Interviewer: The target is a putative restriction endonuclease domain-containing protein from Cyanophyceae.

Target sequence: MTAFTITLDPIGTLTDEAFYQLCRANPDVKFERSSQGELIIMSPTGSESGRRNADITIDLGIWNRQTQLGYTFDSSTCFKLPNGAERSPEAAWVERSRWQALSITERQNFPPIAPDFVIEL

Starting minibinder: DIEEEAEEIAEEFLEEHPDIIPGLSEPELVSMFMLAARLLRDGARVYFVVRVDGNDDEDDYEYVEIEVD

Structure prediction before any mutation:
């Protein structure tokens, strides 16, 4: 997995709304946003990295199905972190009560929550 | 052996961060650390969320990377 960070100085930082609209306009491109407002563009994963991503997500999912303690998310979910960053980890997990405290709209968009458990490659 | 490693990691982590994931029993937390240990051996990086300064405000958080001895 390869990422490109694009600083937007001197034209300013990328706001939450602008980032969201950019993601909606480009649904096949994976973006992140740093806590500093920088745009991060994720390149497509190679086949070996894709295989590893799938295995990680499966392992987390199996664990979660056995424990029933929360919800598993794959790399397609972008989380709005309290520090202002918007990140899409390779796999993530959120405890049930924390996820259920979110409104329906928050669950369907970029959820404003820091996952309890995060896996990166 | 992997279960023993997970118990040691969980014990050390809970000593520093006693309230990291609410609602987990000790066996469930050990199970989570067993998963983490397996993922680390496969070259993944694993992080847990903790509260900064011990308050309950979700806006004061950080991620702690898990390591296996």
């Amino acid at each position: 997995m390869t990422a490109f960070t694009i600083t937007l100085d001197p034209i300013g930082t990328l706001t939450d709304e602008a980032f969201y609209q950019l993601c909606r306009a480009n649904p096949d491109v994976k973006f992140e946003r740093s806590s500093q407002g920088e745009l991060i563009i994720m390149s497509p994963t190679g086949s070996e990295s894709g295989r590893r991503n799938a295995d990680i997500t499966i392992d987390l999912g199996i664990w979660n199905r056995q424990t029933q303690l929360g919800y598993t998310f794959d790399s397609s979910t972008c989380f709005k972190l309290p520090n202002g960053a918007e990140r899409s980890p390779e796999a993530a997990w959120v405890e049930r009560s924390r996820w259920q405290a979110l409104s329906i709209t928050e669950r369907q968009n970029f959820p404003p929550i820091a996952p309890d458990f995060v896996i990166e490659l | 052996d992997i279960e023993e490693e997970a118990e040691e990691i969980a014990e050390e982590f809970l000593e520093e961060h006693p309230d990291i994931i609410p609602g987990l029993s000790e066996p469930e937390l050990v199970s989570m650390f067993m998963l983490a240990a397996r993922l680390l051996r496969d070259g993944a990086r694993v992080y847990f969320v903790v509260r900064v300064d011990g308050n309950d405000d979700e806006d004061d958080y950080e991620y702690v990377e898990i390591e296996v001895d």

All structures and binding outcomes here are computed rather than measured.

What does the binder variant L24F+G43Y+A44I do to binding?

Designer: Predicted binding falls sharply, so the starting design stays. All three changes are in loops: L24 rests against target L69, while G43 and A44 lie at the edge of the interface near target R52. Larger side chains may not fit, but the variant has no reliable placement to show which change is responsible.

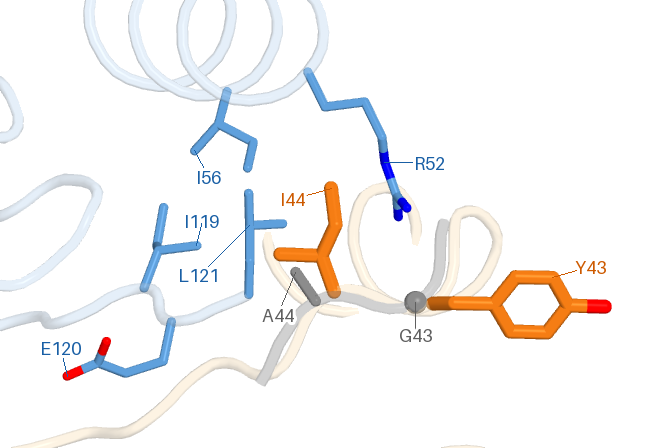
A44I+G43Y near target R52, I56 and I119, with old side chains gray, new ones orange and target residues blue. These views use one predicted model apiece and draw its polar contacts as dashes; only those that persist from model to model count as bonds in the text.

Interviewer: Would L35R+F48L+Y61F outcompete the starting design?

Designer: No, it is predicted to lose. In the binder's second helix, R35 forms a salt bridge with target D59 but gives up leucine's contacts with target L60 and F117. On the strands, L48 still touches target F117, and F61 settles against the target's P82 loop. Lost nonpolar packing at 35 may outweigh the gains.

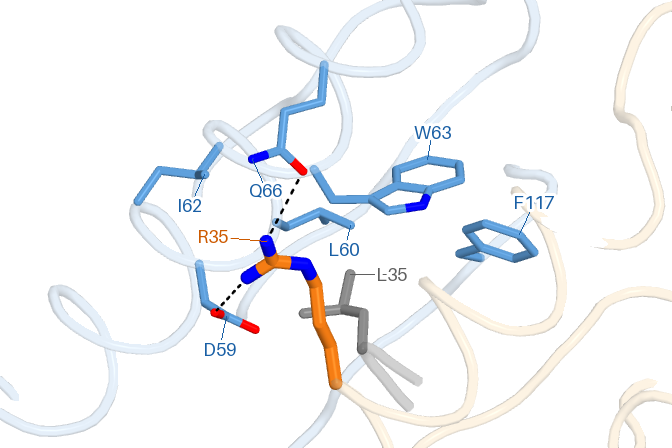
L35R among target D59, L60, W63 and F117.

Interviewer: True or false: S31M+L35I+R51W binds less tightly than the starting design.

Designer: True, far less tightly in the prediction, and with no dependable bound arrangement. Methionine cannot replace the hydroxyl that binder S31 offers target W63, and branched isoleucine may fit the helix poorly. Removing binder R51's positive charge near target R98 does not rescue the combination.

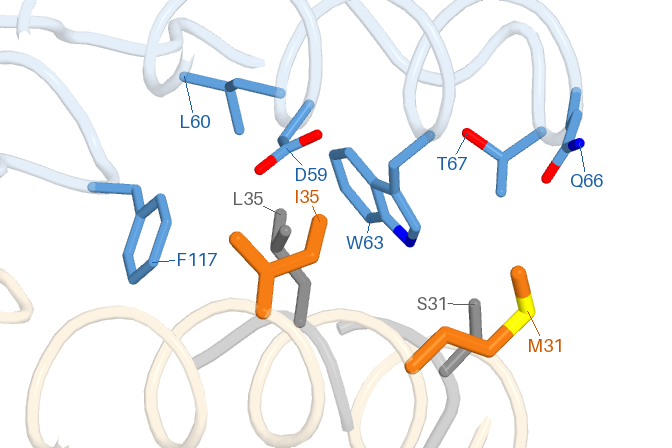
L35I+S31M near target L60, W63 and F117.

Interviewer: How does I21E+G23E+S31E affect binding?

Designer: It reduces predicted binding. Binder loop residue 21 loses its contacts with target W93, E95 and D116, while 23 still has no lasting partner. E31 only grazes target W63, where serine makes a hydrogen bond. Either loss could matter.

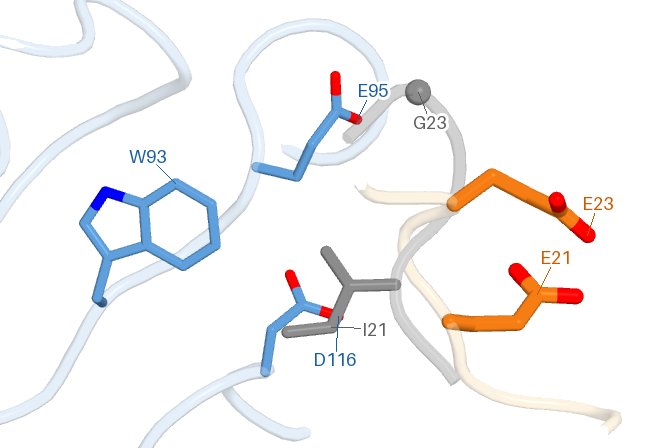
I21E+G23E near target W93, E95 and D116.

Interviewer: Would G23D+Y47F+D59N outcompete the starting design?

Designer: Yes, it is predicted to, and it becomes the best design so far. On the binder's first strand, F47 keeps the backbone hydrogen bond to target V118 and the packing against V118 and E120, so tyrosine's hydroxyl seems dispensable. Binder loop residue N59 sits more snugly against target P82, while D23 makes no stable contact. No single change can take the credit.

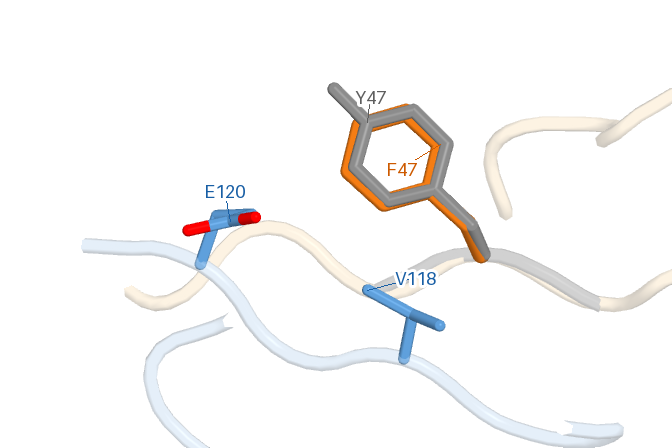
Y47F beside target V118 and E120.

Interviewer: True or false: adding I21N+L24A+V46D weakens binding.

Designer: True, predicted binding is much weaker, and the variant cannot be placed with confidence. Binder I21, L24 and V46 ordinarily lean on target R98, L69 and F117, respectively. All three changes remove nonpolar surface, and burying aspartate against the target's F117 ring could be especially costly.

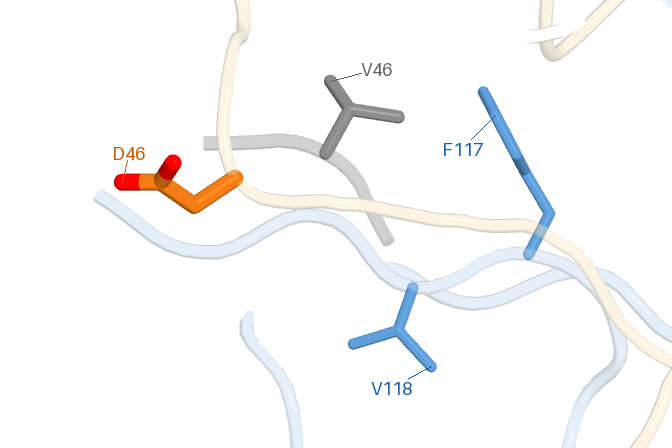
V46D laid onto the earlier design's pose, beside target F117 and V118.

Interviewer: What is the consequence of F47R alone?

Designer: A large drop in predicted binding. Arginine keeps the backbone bond and contact with target V118, and even forms a salt bridge with target E120. Elsewhere, binder I21 and P22 lose contacts, and Y63 loses its hydrogen bond to target P115. The charge pair appears a poor substitute for an aromatic ring here.

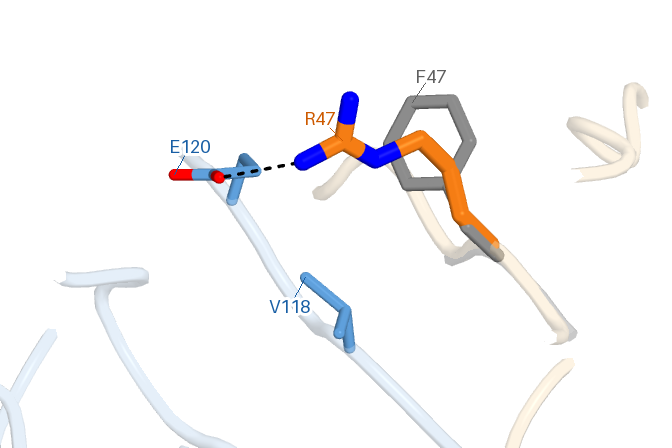
F47R beside target V118 and E120.

Interviewer: Would D42I outcompete the best design so far?

Designer: Probably not; they are predicted to be evenly matched, so D42 stays. This second-helix position keeps its backbone hydrogen bond to target R52 and sheds a negative charge near target D59. Removing that repulsion with a nonpolar residue apparently is not enough.

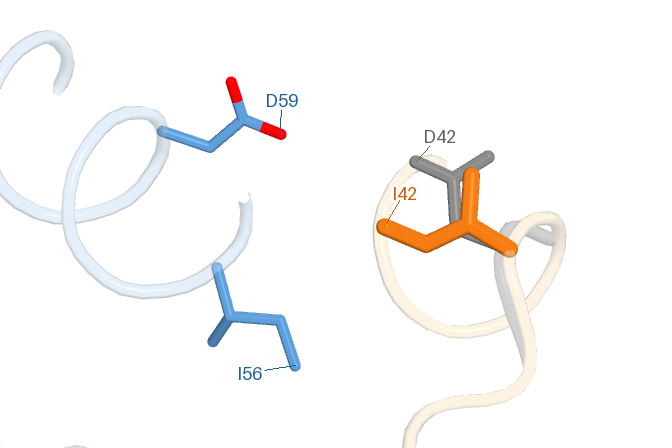
D42I near target I56 and D59.

Interviewer: True or false: L35R alone loosens binding.

Designer: True, it is predicted to bind less tightly. Arginine again pairs with target D59 and touches W63, but loses target L60 and F117. With the change isolated, the likely lesson is that this patch prefers leucine's hydrophobic fit to a salt bridge.

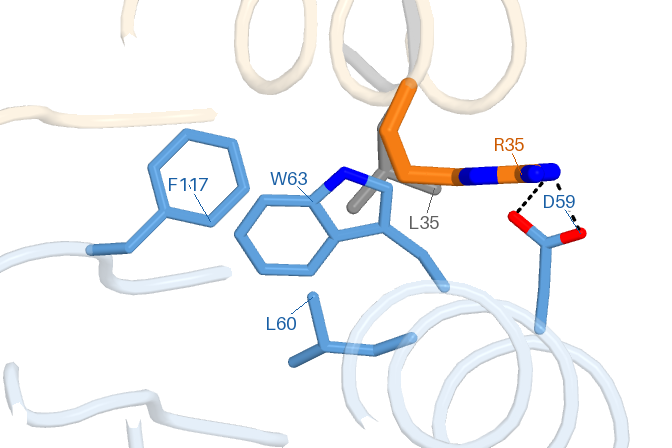
L35R beside target D59, L60, W63 and F117.

Interviewer: What does D42K do to binding?

Designer: It enhances predicted binding and is carried forward. Lysine retains the backbone bond to target R52 and replaces repulsion with salt bridges to target D55 and D59. Since isoleucine makes little difference here, attraction to this acidic helix face probably supplies the gain.

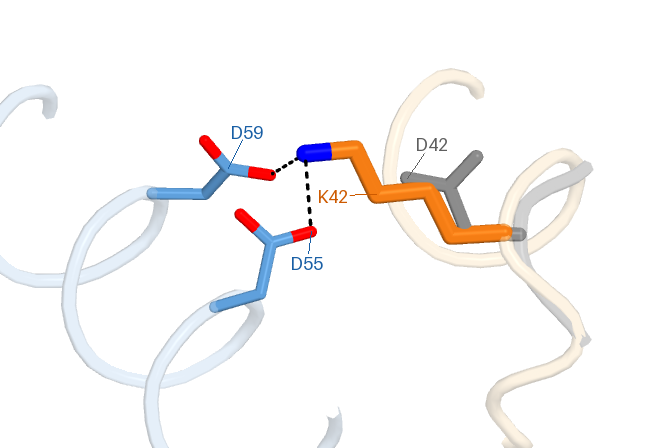
D42K beside target D55 and D59.

Interviewer: Would D53K+Y61R+Y63A outcompete that design?

Designer: No, it is expected to lose. On the binder's second strand, Y61 lies against target P82 and A114, while Y63 covers target P115 and V118 and hydrogen-bonds to the P115 backbone. Those contacts disappear. R61 gains a salt bridge to target D116 but approaches the positive R98, and binder K53 has no lasting partner. Losing the rings is the likely cost.

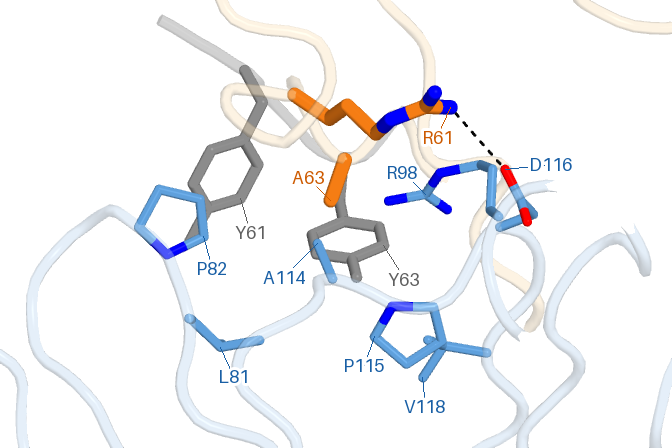
Y61R+Y63A near target P82, R98, P115, D116 and V118.

Interviewer: True or false: I21E+S31E+N59D binds less tightly than the best design so far.

Designer: True, according to the prediction. Binder residue 21 leaves target R98, residue 31 loses its hydrogen bonding to target W63, and residue 59 only brushes target P82. Each new acidic side chain gives up a contact, though their separate costs are unclear.

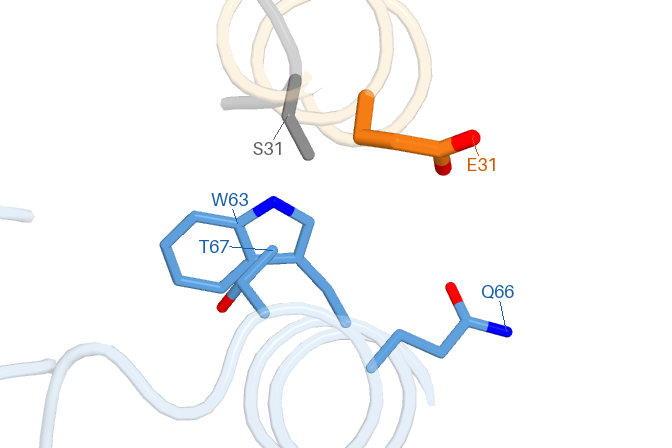
S31E near target W63, Q66 and T67.

Interviewer: How does L39Y+R45K+Y61F affect binding?

Designer: Predicted binding is greatly reduced. Binder K45 and F61 preserve their positions' contacts. In the second helix, Y39 gains hydrogen bonds to target D55 and D59 but loses F117 and I119, while binder L35 loses target W63 and F117. The bulky ring may unseat the helix, although it is not tested alone.

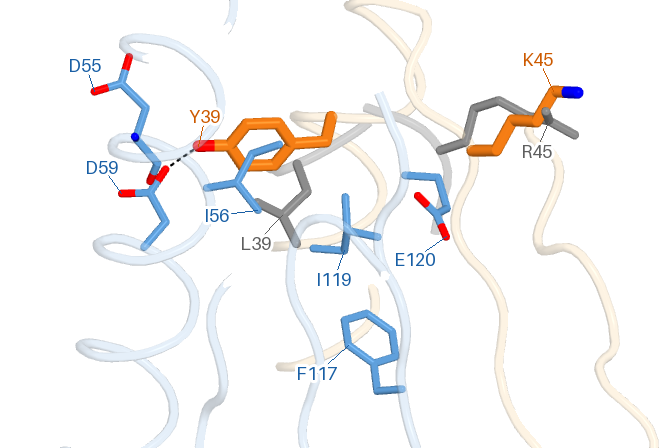
L39Y+R45K near target D55, D59, F117, I119 and E120.

Interviewer: Would E5R+E7R+V46A outcompete the best design so far?

Designer: Yes, the prediction favors it, and all three changes are kept. On the first strand, A46 still touches target F117, while binder I66 now reaches that ring and L24 reaches target W93. A smaller side chain may allow closer seating. The first-helix arginines make no stable target contact, but could contribute through overall charge.

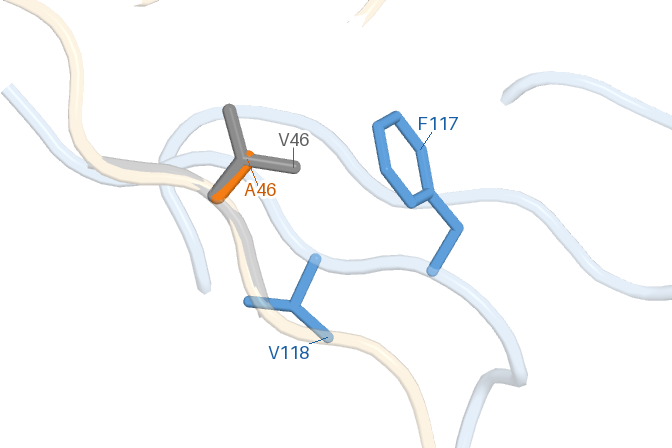
V46A beside target F117 and V118.

Interviewer: True or false: S31E alone weakens that design's binding.

Designer: True, modelled binding weakens. Hydrogen bonding to target W63 disappears, and binder L24 slips off target W93. Small, polar serine seems to suit this spot better than long, charged glutamate, which may partly explain both earlier variants containing S31E.

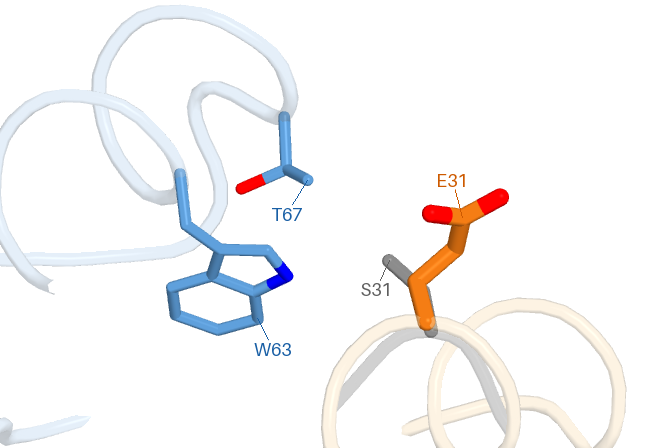
S31E beside target W63 and T67.

Interviewer: What is the consequence of L35K+Y61F+I66M?

Designer: Lower predicted affinity. Like arginine, K35 pairs with target D59 but loses L60. Binder F61 shifts from target A114 toward L81 and N83, and loop residue M66 lets go of target F117, as do binder A36 and L39. Poorer coverage of that hydrophobic patch is a plausible cause.

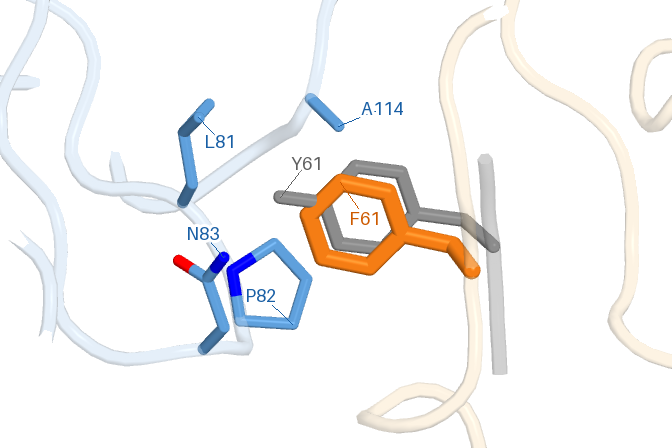
Y61F near target L81, P82, N83 and A114.

Interviewer: Would Y61R alone outcompete the best design so far?

Designer: No, it is predicted to lose. Tyrosine's packing against target P82 and A114 gives way to a positive charge near target R98. Both lost packing and repulsion probably hurt, even with binder Y63 intact.

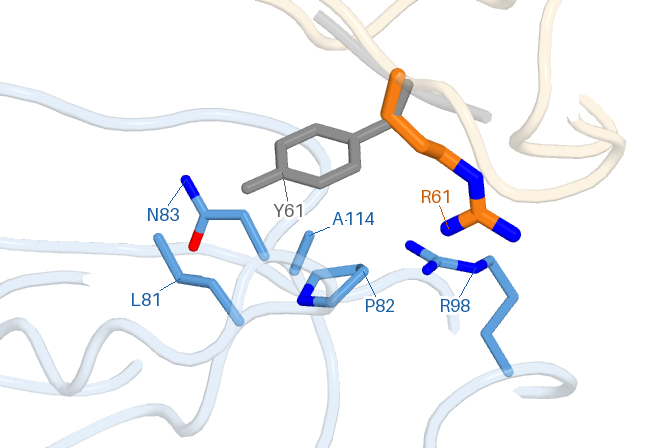
Y61R near target P82, R98 and A114.

Interviewer: True or false: I9G makes binding less tight.

Designer: False; predicted binding is roughly equal, and I9 stays. This first-helix position has no lasting target contact with either residue. Glycine generally destabilizes helices, though, so similar binding need not mean an equally stable binder.

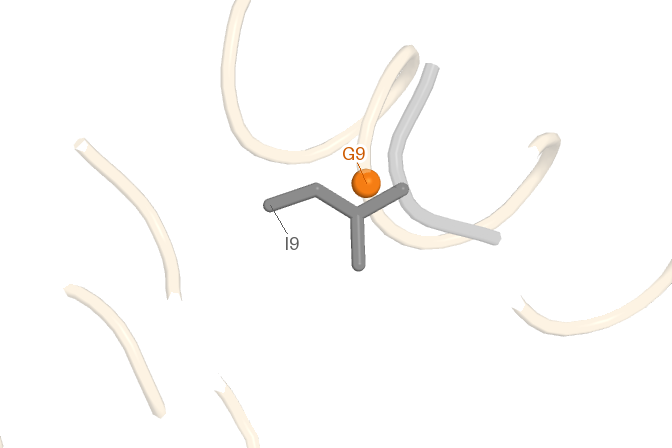
I9G, with no target residue close enough to be drawn.

Interviewer: What does L39M do to binding?

Designer: Predicted binding is essentially unaltered, so L39 stays. Methionine keeps contact with target I56, D59 and I119, and trades F117 for L60. A flexible nonpolar chain seems able to fill much the same space as leucine.

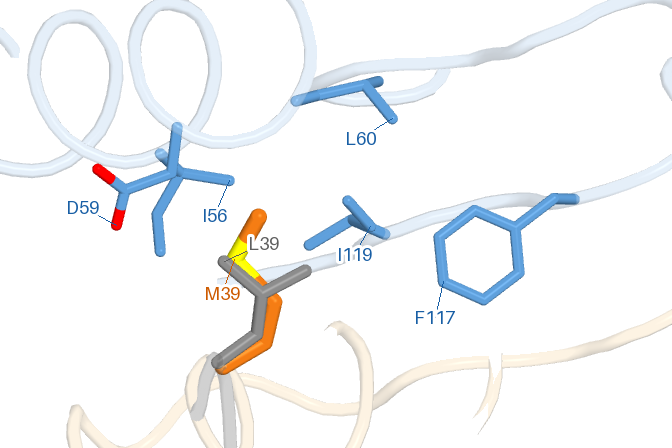
L39M among target I56, D59, L60, F117 and I119.

Interviewer: Which design is best overall?

Designer: The one carrying E5R+E7R+G23D+D42K+V46A+Y47F+D59N. It is predicted to bind far better than the start, with a confidently modelled interface.

Final sequence: DIEERAREIAEEFLEEHPDIIPDLSEPELVSMFMLAARLLRKGARAFFVVRVDGNDDENDYEYVEIEVD

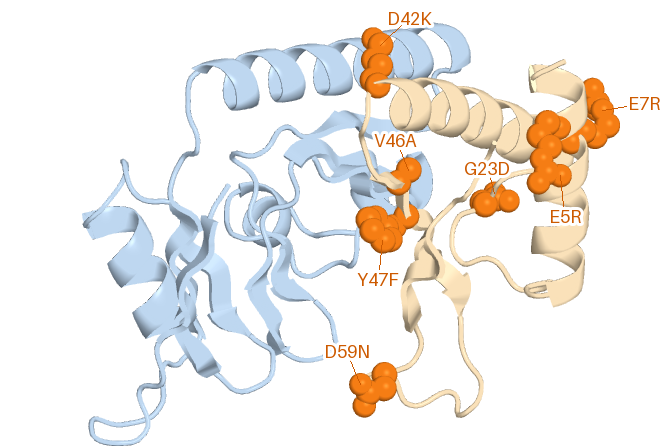
The whole final complex, with the target pale blue, the binder pale orange and side chains that differ from the start as orange spheres.

Interviewer: What does this target want from a binder?

Designer: The predictions favor a helix covering the target's hydrophobic patch of I56, L60, W63, F117 and I119. On the binder, that means nonpolar M32, leucine at 35, and leucine or methionine at 39. Polar contacts flank them: serine at 31 for target W63, and lysine at 42 for target D55 and D59.

They also favor a strand pairing through the backbone of binder 45, 47 and 49 with target E120, V118 and D116. Aromatic rings suit binder 47 and 61, and probably 63, while a small nonpolar residue suits 46. Binder I21 and L24 seem worth keeping, though that evidence comes only from combined changes.

The predictions disfavor glutamate at binder 31 and arginine at 35, 47 or 61. Lysine at 35, tyrosine at 39 and aspartate at 46 are suspect too. Across these variants, a new salt bridge helps predicted binding when it leaves the existing packing intact, and does not make up for packing that is lost.